# A minibinder on the loops of a nucleotidyltransferase domain

The binder covers a surface made mostly of loops, where prolines and a tyrosine offer nonpolar footholds among charged side chains. This surface belongs to a polymerase beta nucleotidyltransferase domain-containing protein from Pseudomonadota. All structures and binding outcomes described here are computed, not measured.

Target sequence: MTMPWPCWPSWSDAMAQIDADDLTLLLHCLRHTLPVQEGIRVYVFGSRATYKARPYSDLDLALEHPSHPLPPGLLFQLQSALSESDLPYRVDVIDLNAVSDEFRQAIAPDLVPLELK

Starting 74-residue minibinder: QLVPVMELGGFLVYYDEENRQYIVPFEVDGRRFVARIPASLVSGMSEPKLRRRIRKHVYRLMNRIEKELERAAQ

Predicted complex (target, then binder):
């Protein structure tokens, strides 16, 4: 018998499977690491974007600057901040401007934007 | 008779006085497991931080177990 996951997460109003408290932590890390005025877009993809995630699944993020790839140090800084946070799962971060066209096309239909305001 | 000391999103968390550790039963794919968190690893934490740290430990273990089960099924 498979036990249902009781009170598994109160999903936020975002269209991705992220607990509301975890989304607050995630947005905090993003706002403190990313230069907000650069217009960097953040998306969820993978299992949490396609509603196939379990509460403990990894979180896959894709970042996109409007005109050029992100500096490599910025991705490292963000991954380090997320790793040190109280988020209970691993967060994998990629740069949409640095991946192959094939990979970008494969995940494009699943991208769920996060609002950084 | 063991009584839970807290609940985390559907997990019951117990405390083992003899071994000074938290005990968290859980399931992955219908199989039963137990996470054990020595009290020394969370010493001095506020209750909110303690709860988050226990959840992080359990989630990381559940993820690891799931990946191991998927690999064994290949």
């Amino acid at each position: 018998m498979t036990m249902p996951w009781p009170c598994w997460p109160s999903w936020s109003d975002a269209m991705a499977q992220i607990d509301a408290d975890d989304l607050t932590l995630l947005l905090h890390c993003l706002r403190h690491t990313l230069p907000v005025q650069e217009g960097i877009r953040v998306y969820v993809f993978g299992s949490r974007a396609t509603y196939k995630a379990r509460p403990y699944s990894d979180l896959d993020l894709a970042l996109e600057h409007p005109s050029h790839p992100l500096p490599p140090g910025l991705l490292f800084q963000l991954q380090s901040a997320l790793s040190e946070s109280d988020l209970p799962y691993r967060v994998d971060v990629i740069d949409l401007n640095a991946v192959s066209d094939e990979f970008r096309q494969a995940i494009a239909p699943d991208l769920v934007p996060l609002e950084l305001k | 008779q063991l009584v839970p000391v807290m609940e985390l999103g559907g997990f019951l968390v117990y405390y083992d006085e003899e071994n000074r550790q938290y005990i968290v039963p859980f399931e992955v794919d219908g199989r039963r497991f137990v996470a054990r968190i020595p009290a020394s690893l969370v010493s001095g934490m506020s209750e909110p931080k303690l709860r988050r740290r226990i959840r992080k430990h359990v989630y990381r273990l559940m993820n690891r177990i799931e990946k191991e089960l998927e690999r064994a099924a290949q």

The binder lays its first helix across the site. At one end, its Lys49 and Arg52 pair with target Asp86, its Arg55 pairs with target Asp22, and its Lys56 reaches the backbone of target Ser85. In the middle, binder Tyr59 rests against target Pro55, Tyr56 and Pro88. Farther along, binder Glu66 and Lys67 pair with target Arg54 and Asp58, respectively.

Each variant is made from the best design so far and compared with it. Only improvements are carried forward.

## 1. E27W/G30L/E66K

E27W/G30L/E66K underperforms the starting design by a wide margin in silico. Binder Glu27 and Gly30 only graze the target's N-terminus, whereas Glu66 forms a salt bridge with target Arg54 and a hydrogen bond with target Tyr56. The variant cannot be placed reliably. A lysine facing Arg54 plausibly brings repulsion, though its effect is not isolated.

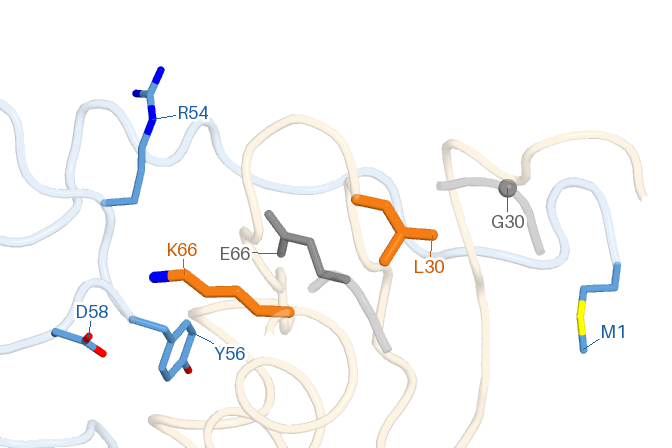
E66K and G30L near target Met1, Arg54, Tyr56 and Asp58, with old side chains gray, new ones orange and target residues blue. Here and below, any dashes link polar atoms that lie close in one sampled model; the text follows the consensus of the predictions, so the two can differ.

## 2. E27T/N63Y/K67N

The calculation strongly disfavors E27T/N63Y/K67N. Before substitution, binder Asn63 hydrogen-bonds to the backbone of target Tyr56, and binder Lys67 pairs with target Asp58. Afterward, no dependable complex emerges. Added bulk at position 63 and lost charge at 67 are both possible causes.

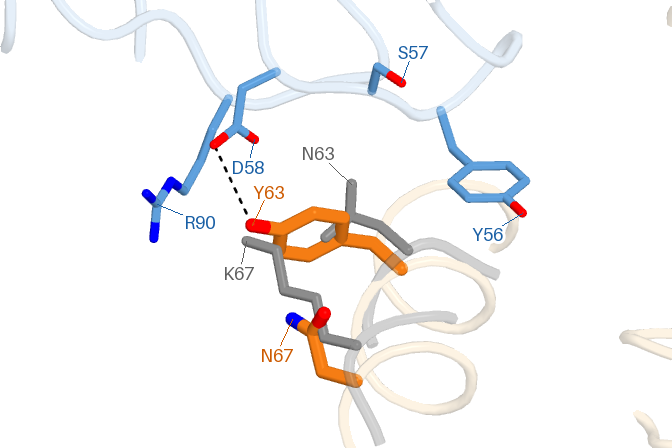
N63Y and K67N beside target Tyr56, Ser57, Asp58 and Arg90.

## 3. G9A

G9A is expected to help, and it is carried forward. The glycine, in a binder loop, brushes target Pro6 and Cys7, while the alanine makes no lasting contact. Alanine may restrict the loop's flexibility, but the contacts do not explain the gain.

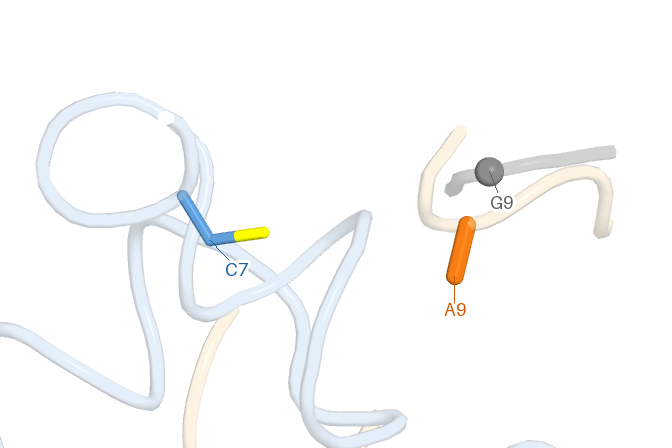
G9A near target Cys7.

## 4. D29N/R60A/E66R/K67Q

D29N/R60A/E66R/K67Q is heavily disfavored by the calculation. It removes binder Asp29 and Glu66, the acidic partners of target Arg54, along with the lysine that pairs with target Asp58. The binder's placement becomes uncertain. As in variant 1, a positive charge facing Arg54 is one suspect among several.

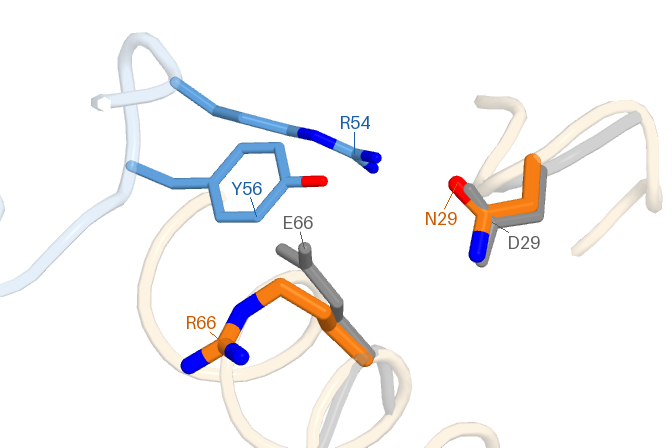
E66R and D29N by target Arg54 and Tyr56, with the variant overlaid on the earlier pose.

## 5. K56V

On its own, K56V is expected to hurt greatly. Lys56, on the binder helix, hydrogen-bonds to the backbone of target Ser83 and Ser85 while lying against Pro88. Valine keeps only the proline contact. This suggests that the lysine's amino group, a good donor to backbone carbonyls, supplies something nonpolar contact cannot replace.

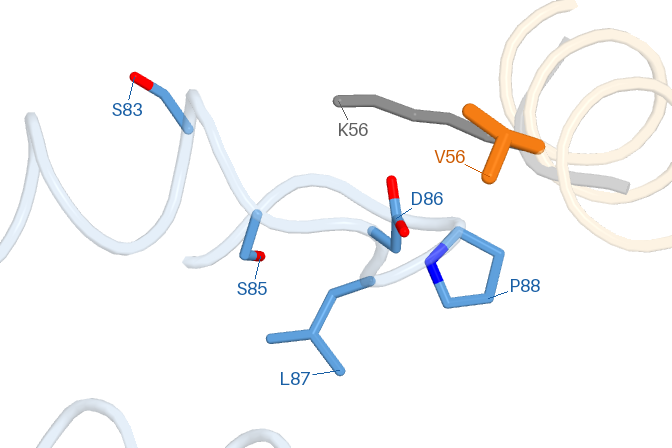
K56V with target Ser83, Ser85, Asp86, Leu87 and Pro88.

## 6. K56M/M62V/E66I

In silico, K56M/M62V/E66I underperforms severely. No trustworthy arrangement is found for the complex. Methionine cannot reproduce the hydrogen bonds of binder Lys56, valine shortens a side chain that touches target Tyr56, and isoleucine offers target Arg54 no countercharge. Any of these could contribute.

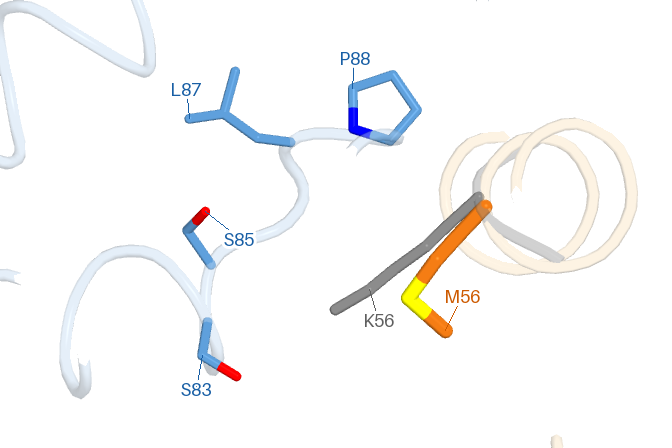
K56M near target Ser83, Ser85, Leu87 and Pro88, with the variant overlaid on the earlier pose.

## 7. E27M/D29L/R55K/E66D

E27M/D29L/R55K/E66D outperforms the best design so far in silico and replaces it. Binder Lys55 keeps the arginine's contacts with target Asp22 and Pro88 and adds a salt bridge to Asp19. Binder Asp66, though shorter than glutamate, still engages target Arg54 and Tyr56. Leu29 gives up the binder loop's salt bridge to Arg54, and Met27 has no stable contact.

Nearby, binder Arg52 now meets target Leu25, and binder Tyr59 meets target Tyr89. Binder Asn63 trades its hydrogen bond to the backbone of target Tyr56 for packing against that residue. The helix may sit more snugly, but no single substitution can take the credit.

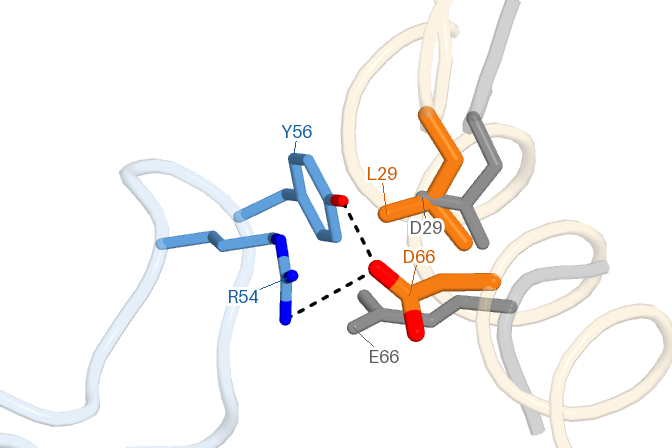
E66D and D29L beside target Arg54 and Tyr56.

## 8. K56L

K56L is sharply disfavored by the calculation. The binder's lysine bonds to the backbone of target Ser85 and touches Pro88; with leucine, the binder has no well-defined position. Since leucine and valine both fare poorly, the likely cause is their shared lack of a charged hydrogen-bond donor.

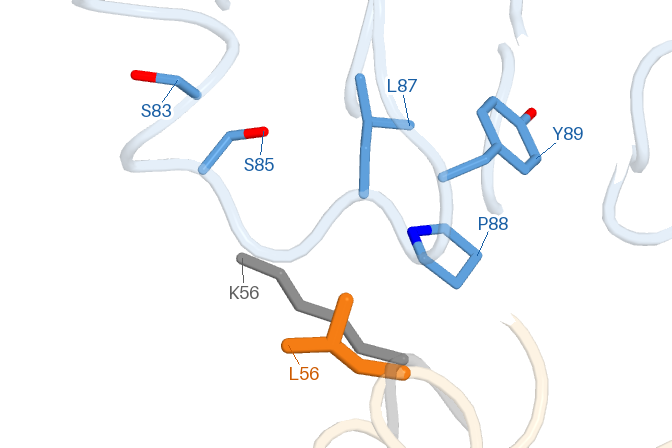
K56L among target Ser83, Ser85, Leu87, Pro88 and Tyr89.

## 9. K55V/R60W/D66K

Together, K55V/R60W/D66K are expected to hurt badly. Valine removes the charge that pairs with target Asp19 and Asp22, and lysine replaces the acid facing target Arg54. Tryptophan replaces an arginine that skims target Pro88, Tyr89 and Arg90, but the modelled complex is too uncertain to show what its ring does.

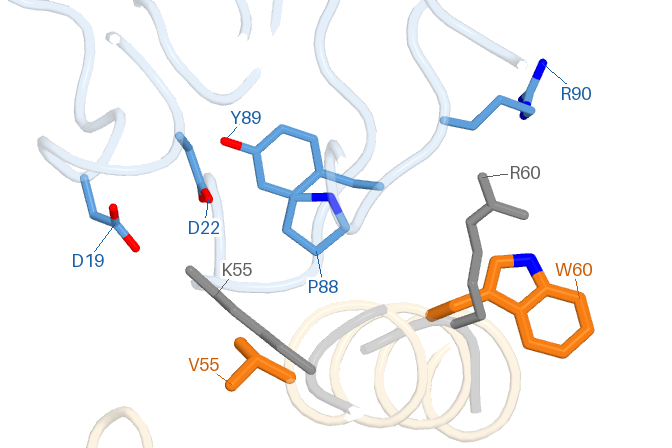
R60W and K55V near target Asp19, Asp22, Pro88, Tyr89 and Arg90, with the variant overlaid on the earlier pose.

## 10. R52K/K56L/N63F

R52K/K56L/N63F greatly underperforms in silico. Binder Lys52 reaches the backbone of target Ser85 but lacks the arginine's salt bridge to Asp86 and its contact with Leu25. Binder Leu56 and Phe63 retain packing but lose hydrogen bonds to target Ser85 and Asp58, respectively. The binder shifts, breaking further salt bridges to target Asp86 and Asp58. New contacts with target Met3, Pro6 and Asp19 apparently do not compensate.

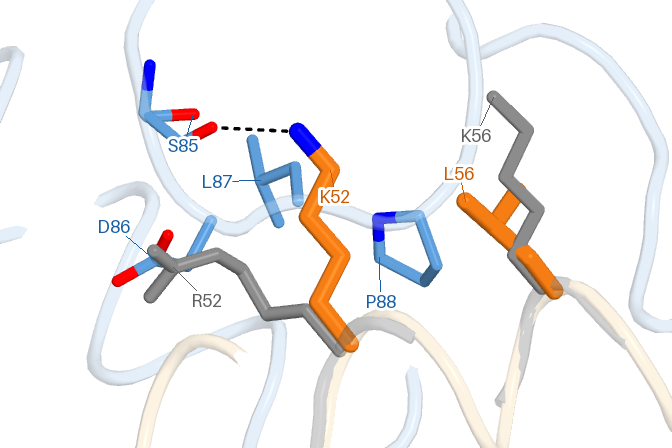
R52K and K56L by target Ser85, Asp86, Leu87 and Pro88, with the old binder overlaid on the new pose.

## 11. F11M/F26V/R60F

The calculation favors F11M/F26V/R60F, and all three substitutions are kept. Where binder Arg60 only skims target Pro88, Tyr89 and Arg90, Phe60 settles against them. An aromatic face suits proline and tyrosine rings, and it removes a positive charge near Arg90. This is the most visible explanation, although positions 11 and 26, on binder strands without lasting target contact, could act through the fold.

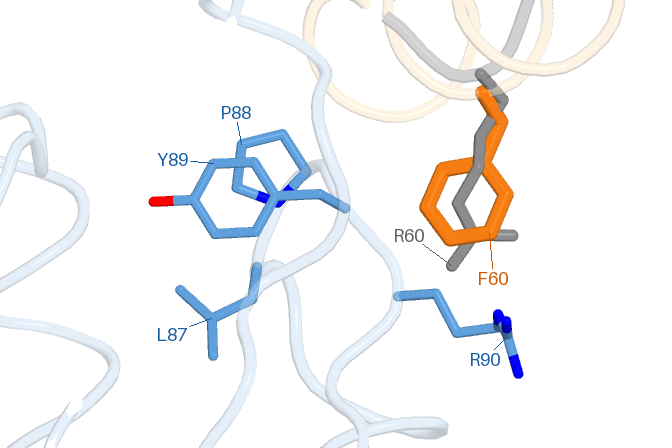
R60F with target Leu87, Pro88, Tyr89 and Arg90.

## 12. L29I/K55Y/F60S/K67R

L29I/K55Y/F60S/K67R is expected to hurt substantially. Binder Tyr55 still touches target Pro88 but cannot form the salt bridges to Asp19 and Asp22, and binder Ser60 loses the phenylalanine's packing. The binder's Ile29 remains peripheral, and its Arg67 preserves the pairing with target Asp58, so positions 55 and 60 are the likelier causes. The binder also moves, separating its Lys49 from target Asp86 and its Arg52 from target Leu25.

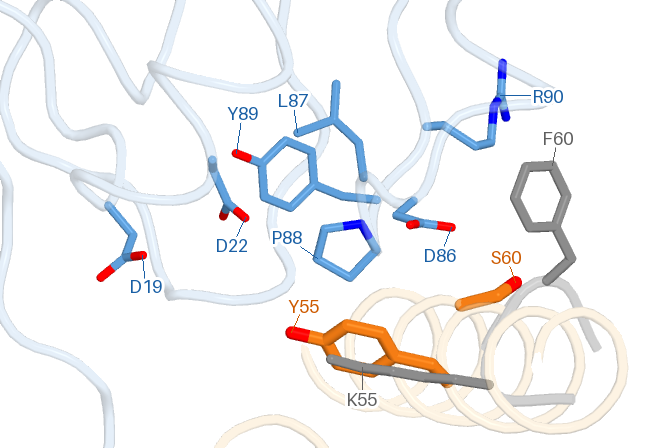
K55Y and F60S near target Asp19, Asp22 and Asp86 through Arg90.

## 13. A9V/V28L/R52A/Y59D

The calculation disfavors A9V/V28L/R52A/Y59D by a large margin. Binder Tyr59 spans two target loops, touching Pro55 and Tyr56 on one and Pro88 and Tyr89 on the other. Aspartate is small and charged, probably a poor match for these rings. Alanine also removes the binder arginine that meets target Leu25 and Asp86. No reliable complex is available to separate these effects.

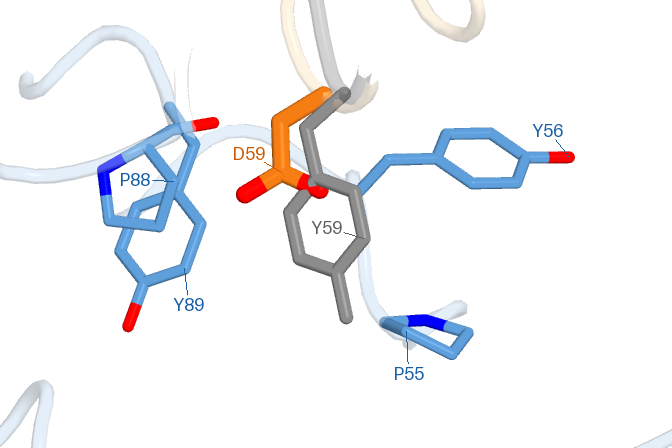
Y59D among target Pro55, Tyr56, Pro88 and Tyr89, with the variant overlaid on the earlier pose.

## 14. L29E/N63H/D66N

L29E/N63H/D66N underperforms in silico. Binder His63 keeps the asparagine's contacts, but binder Asn66 loses the salt bridge to target Arg54 and the hydrogen bond to Tyr56. As the binder shifts, its Lys67 and Glu70 part from target Asp58 and Arg54. Binder Glu29 picks up a salt bridge to Arg54, which may soften the loss.

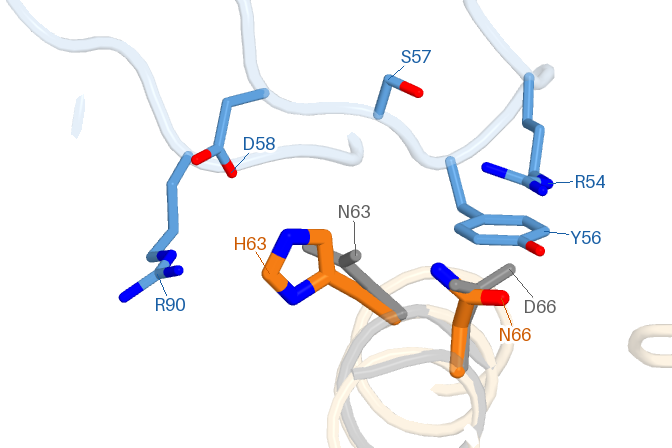
N63H and D66N by target Arg54, Tyr56, Ser57, Asp58 and Arg90, with the old binder overlaid on the new pose.

## 15. Q1G/E17R/S40R/L50K

Q1G/E17R/S40R/L50K makes little computed difference and is not kept. None of these binder positions, three in loops and one in the helix, holds onto the target before or after. The binder shifts and its Lys49 loses packing against target Asp86, with no evident net cost.

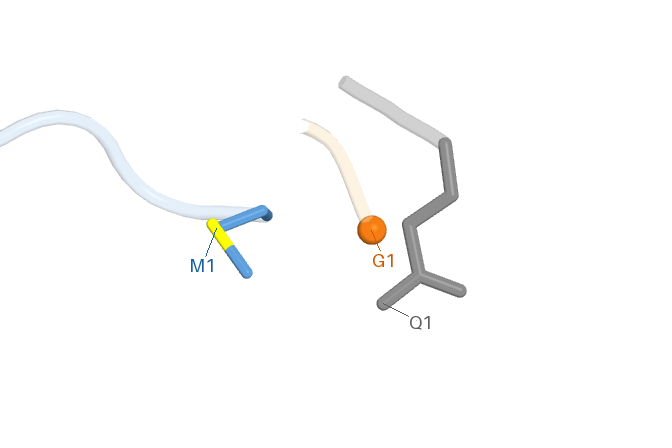
Q1G near target Met1, with the old binder overlaid on the new pose.

## 16. L12P

The calculation is essentially indifferent to L12P, so leucine stays. Neither residue, on the binder's second strand, maintains contact with the target. Proline often disturbs strands, and the binder does shift, yet the prediction hardly changes.

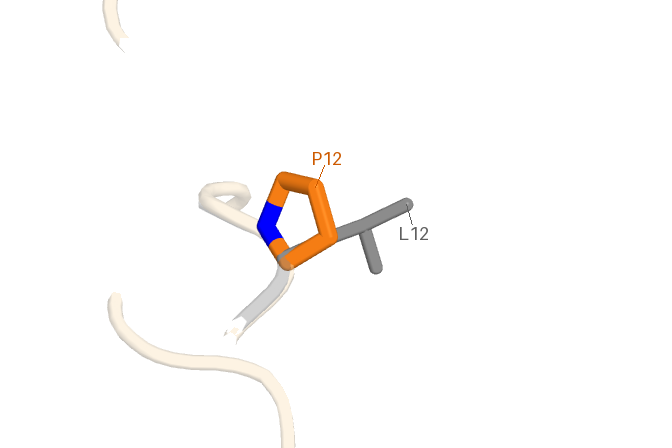
L12P, with no target residue close enough to draw.

## 17. Q21R/I37V/L50K

Q21R/I37V/L50K is expected neither to help nor to hurt, and it is not carried forward. These binder positions, on two strands and the helix, make no persistent target contact in either form. That fits a neutral result, despite some movement of the binder.

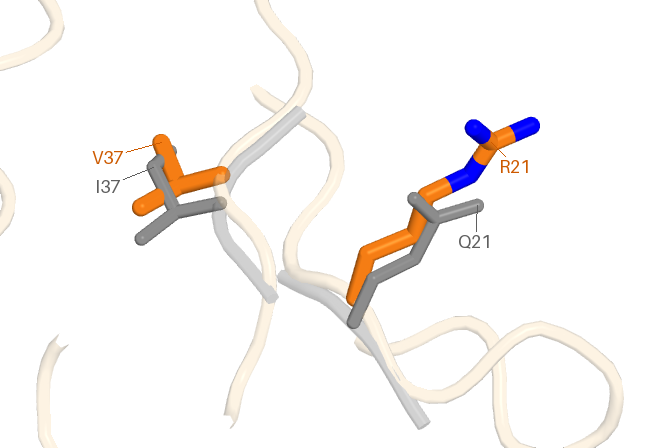
Q21R and I37V, with no target residue near enough to show.

## 18. K49R/Y59Q/D66M

K49R/Y59Q/D66M is strongly disfavored by the calculation. The binder adopts a different placement, with its Arg49 bonding to the backbone of target Pro109, whereas the lysine pairs with Asp86. Binder Gln59 and Met66 keep none of their predecessors' contacts. Losing the central ring and the acid together probably leaves too little to specify the original arrangement.

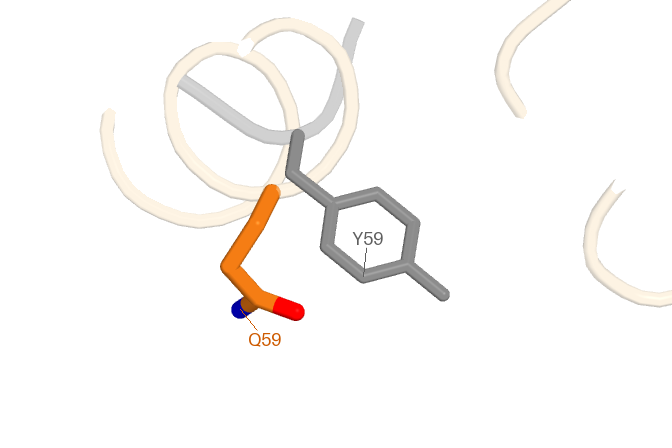
Y59Q, with the old binder overlaid on the new pose and no target residue close enough to draw.

## The resulting design

The overall best is variant 11, which carries G9A/F11M/F26V/E27M/D29L/R55K/R60F/E66D. It far outperforms the starting design in silico, and its interface is predicted with confidence.

Final sequence: QLVPVMELAGMLVYYDEENRQYIVPVMVLGRRFVARIPASLVSGMSEPKLRRRIKKHVYFLMNRIDKELERAAQ

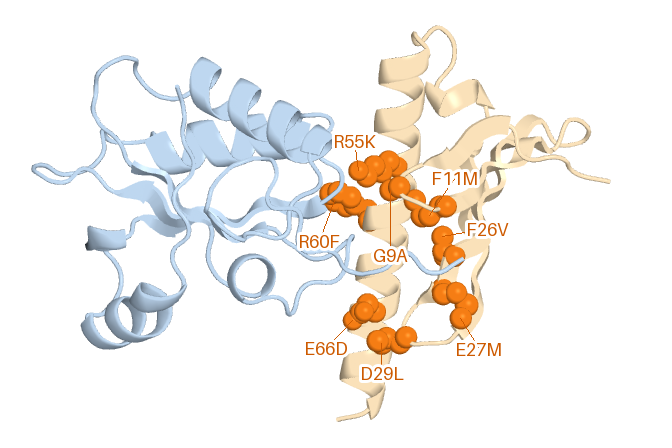
The final complex, with the target pale blue, the binder pale orange and side chains that differ from the start as orange spheres.

## What the target wants from a binder

The predictions favor a helix with an aromatic center and complementary charges on either side. At the center, binder Tyr59 bridges the target's Pro55–Tyr56 and Pro88–Tyr89 segments, while binder Phe60 extends the packing to target Arg90. Binder Met62 and Asn63 lie against target Tyr56, and the asparagine also hydrogen-bonds to target Asp58.

Toward the start of the helix, they favor positive side chains: binder Lys49, Arg52 and Arg53 around target Asp86, and binder Lys55 by target Asp19 and Asp22. Binder Lys56, which bonds to the backbone of target Ser83 and Ser85, has the most direct support, because replacing it alone with valine or leucine is strongly disfavored.

Toward the other end, they favor an acid at binder position 66, where either aspartate or glutamate engages target Arg54 and Tyr56. Binder Glu70 also pairs with Arg54, and binder Lys67 with target Asp58.

The changes to avoid in the binder are a nonpolar residue at 56, a neutral or positive one at 66, loss of charge at 55, and loss of the rings at 59 and 60. All but the first are inferred from combined substitutions. Several positions outside the interface tolerate change with little predicted effect.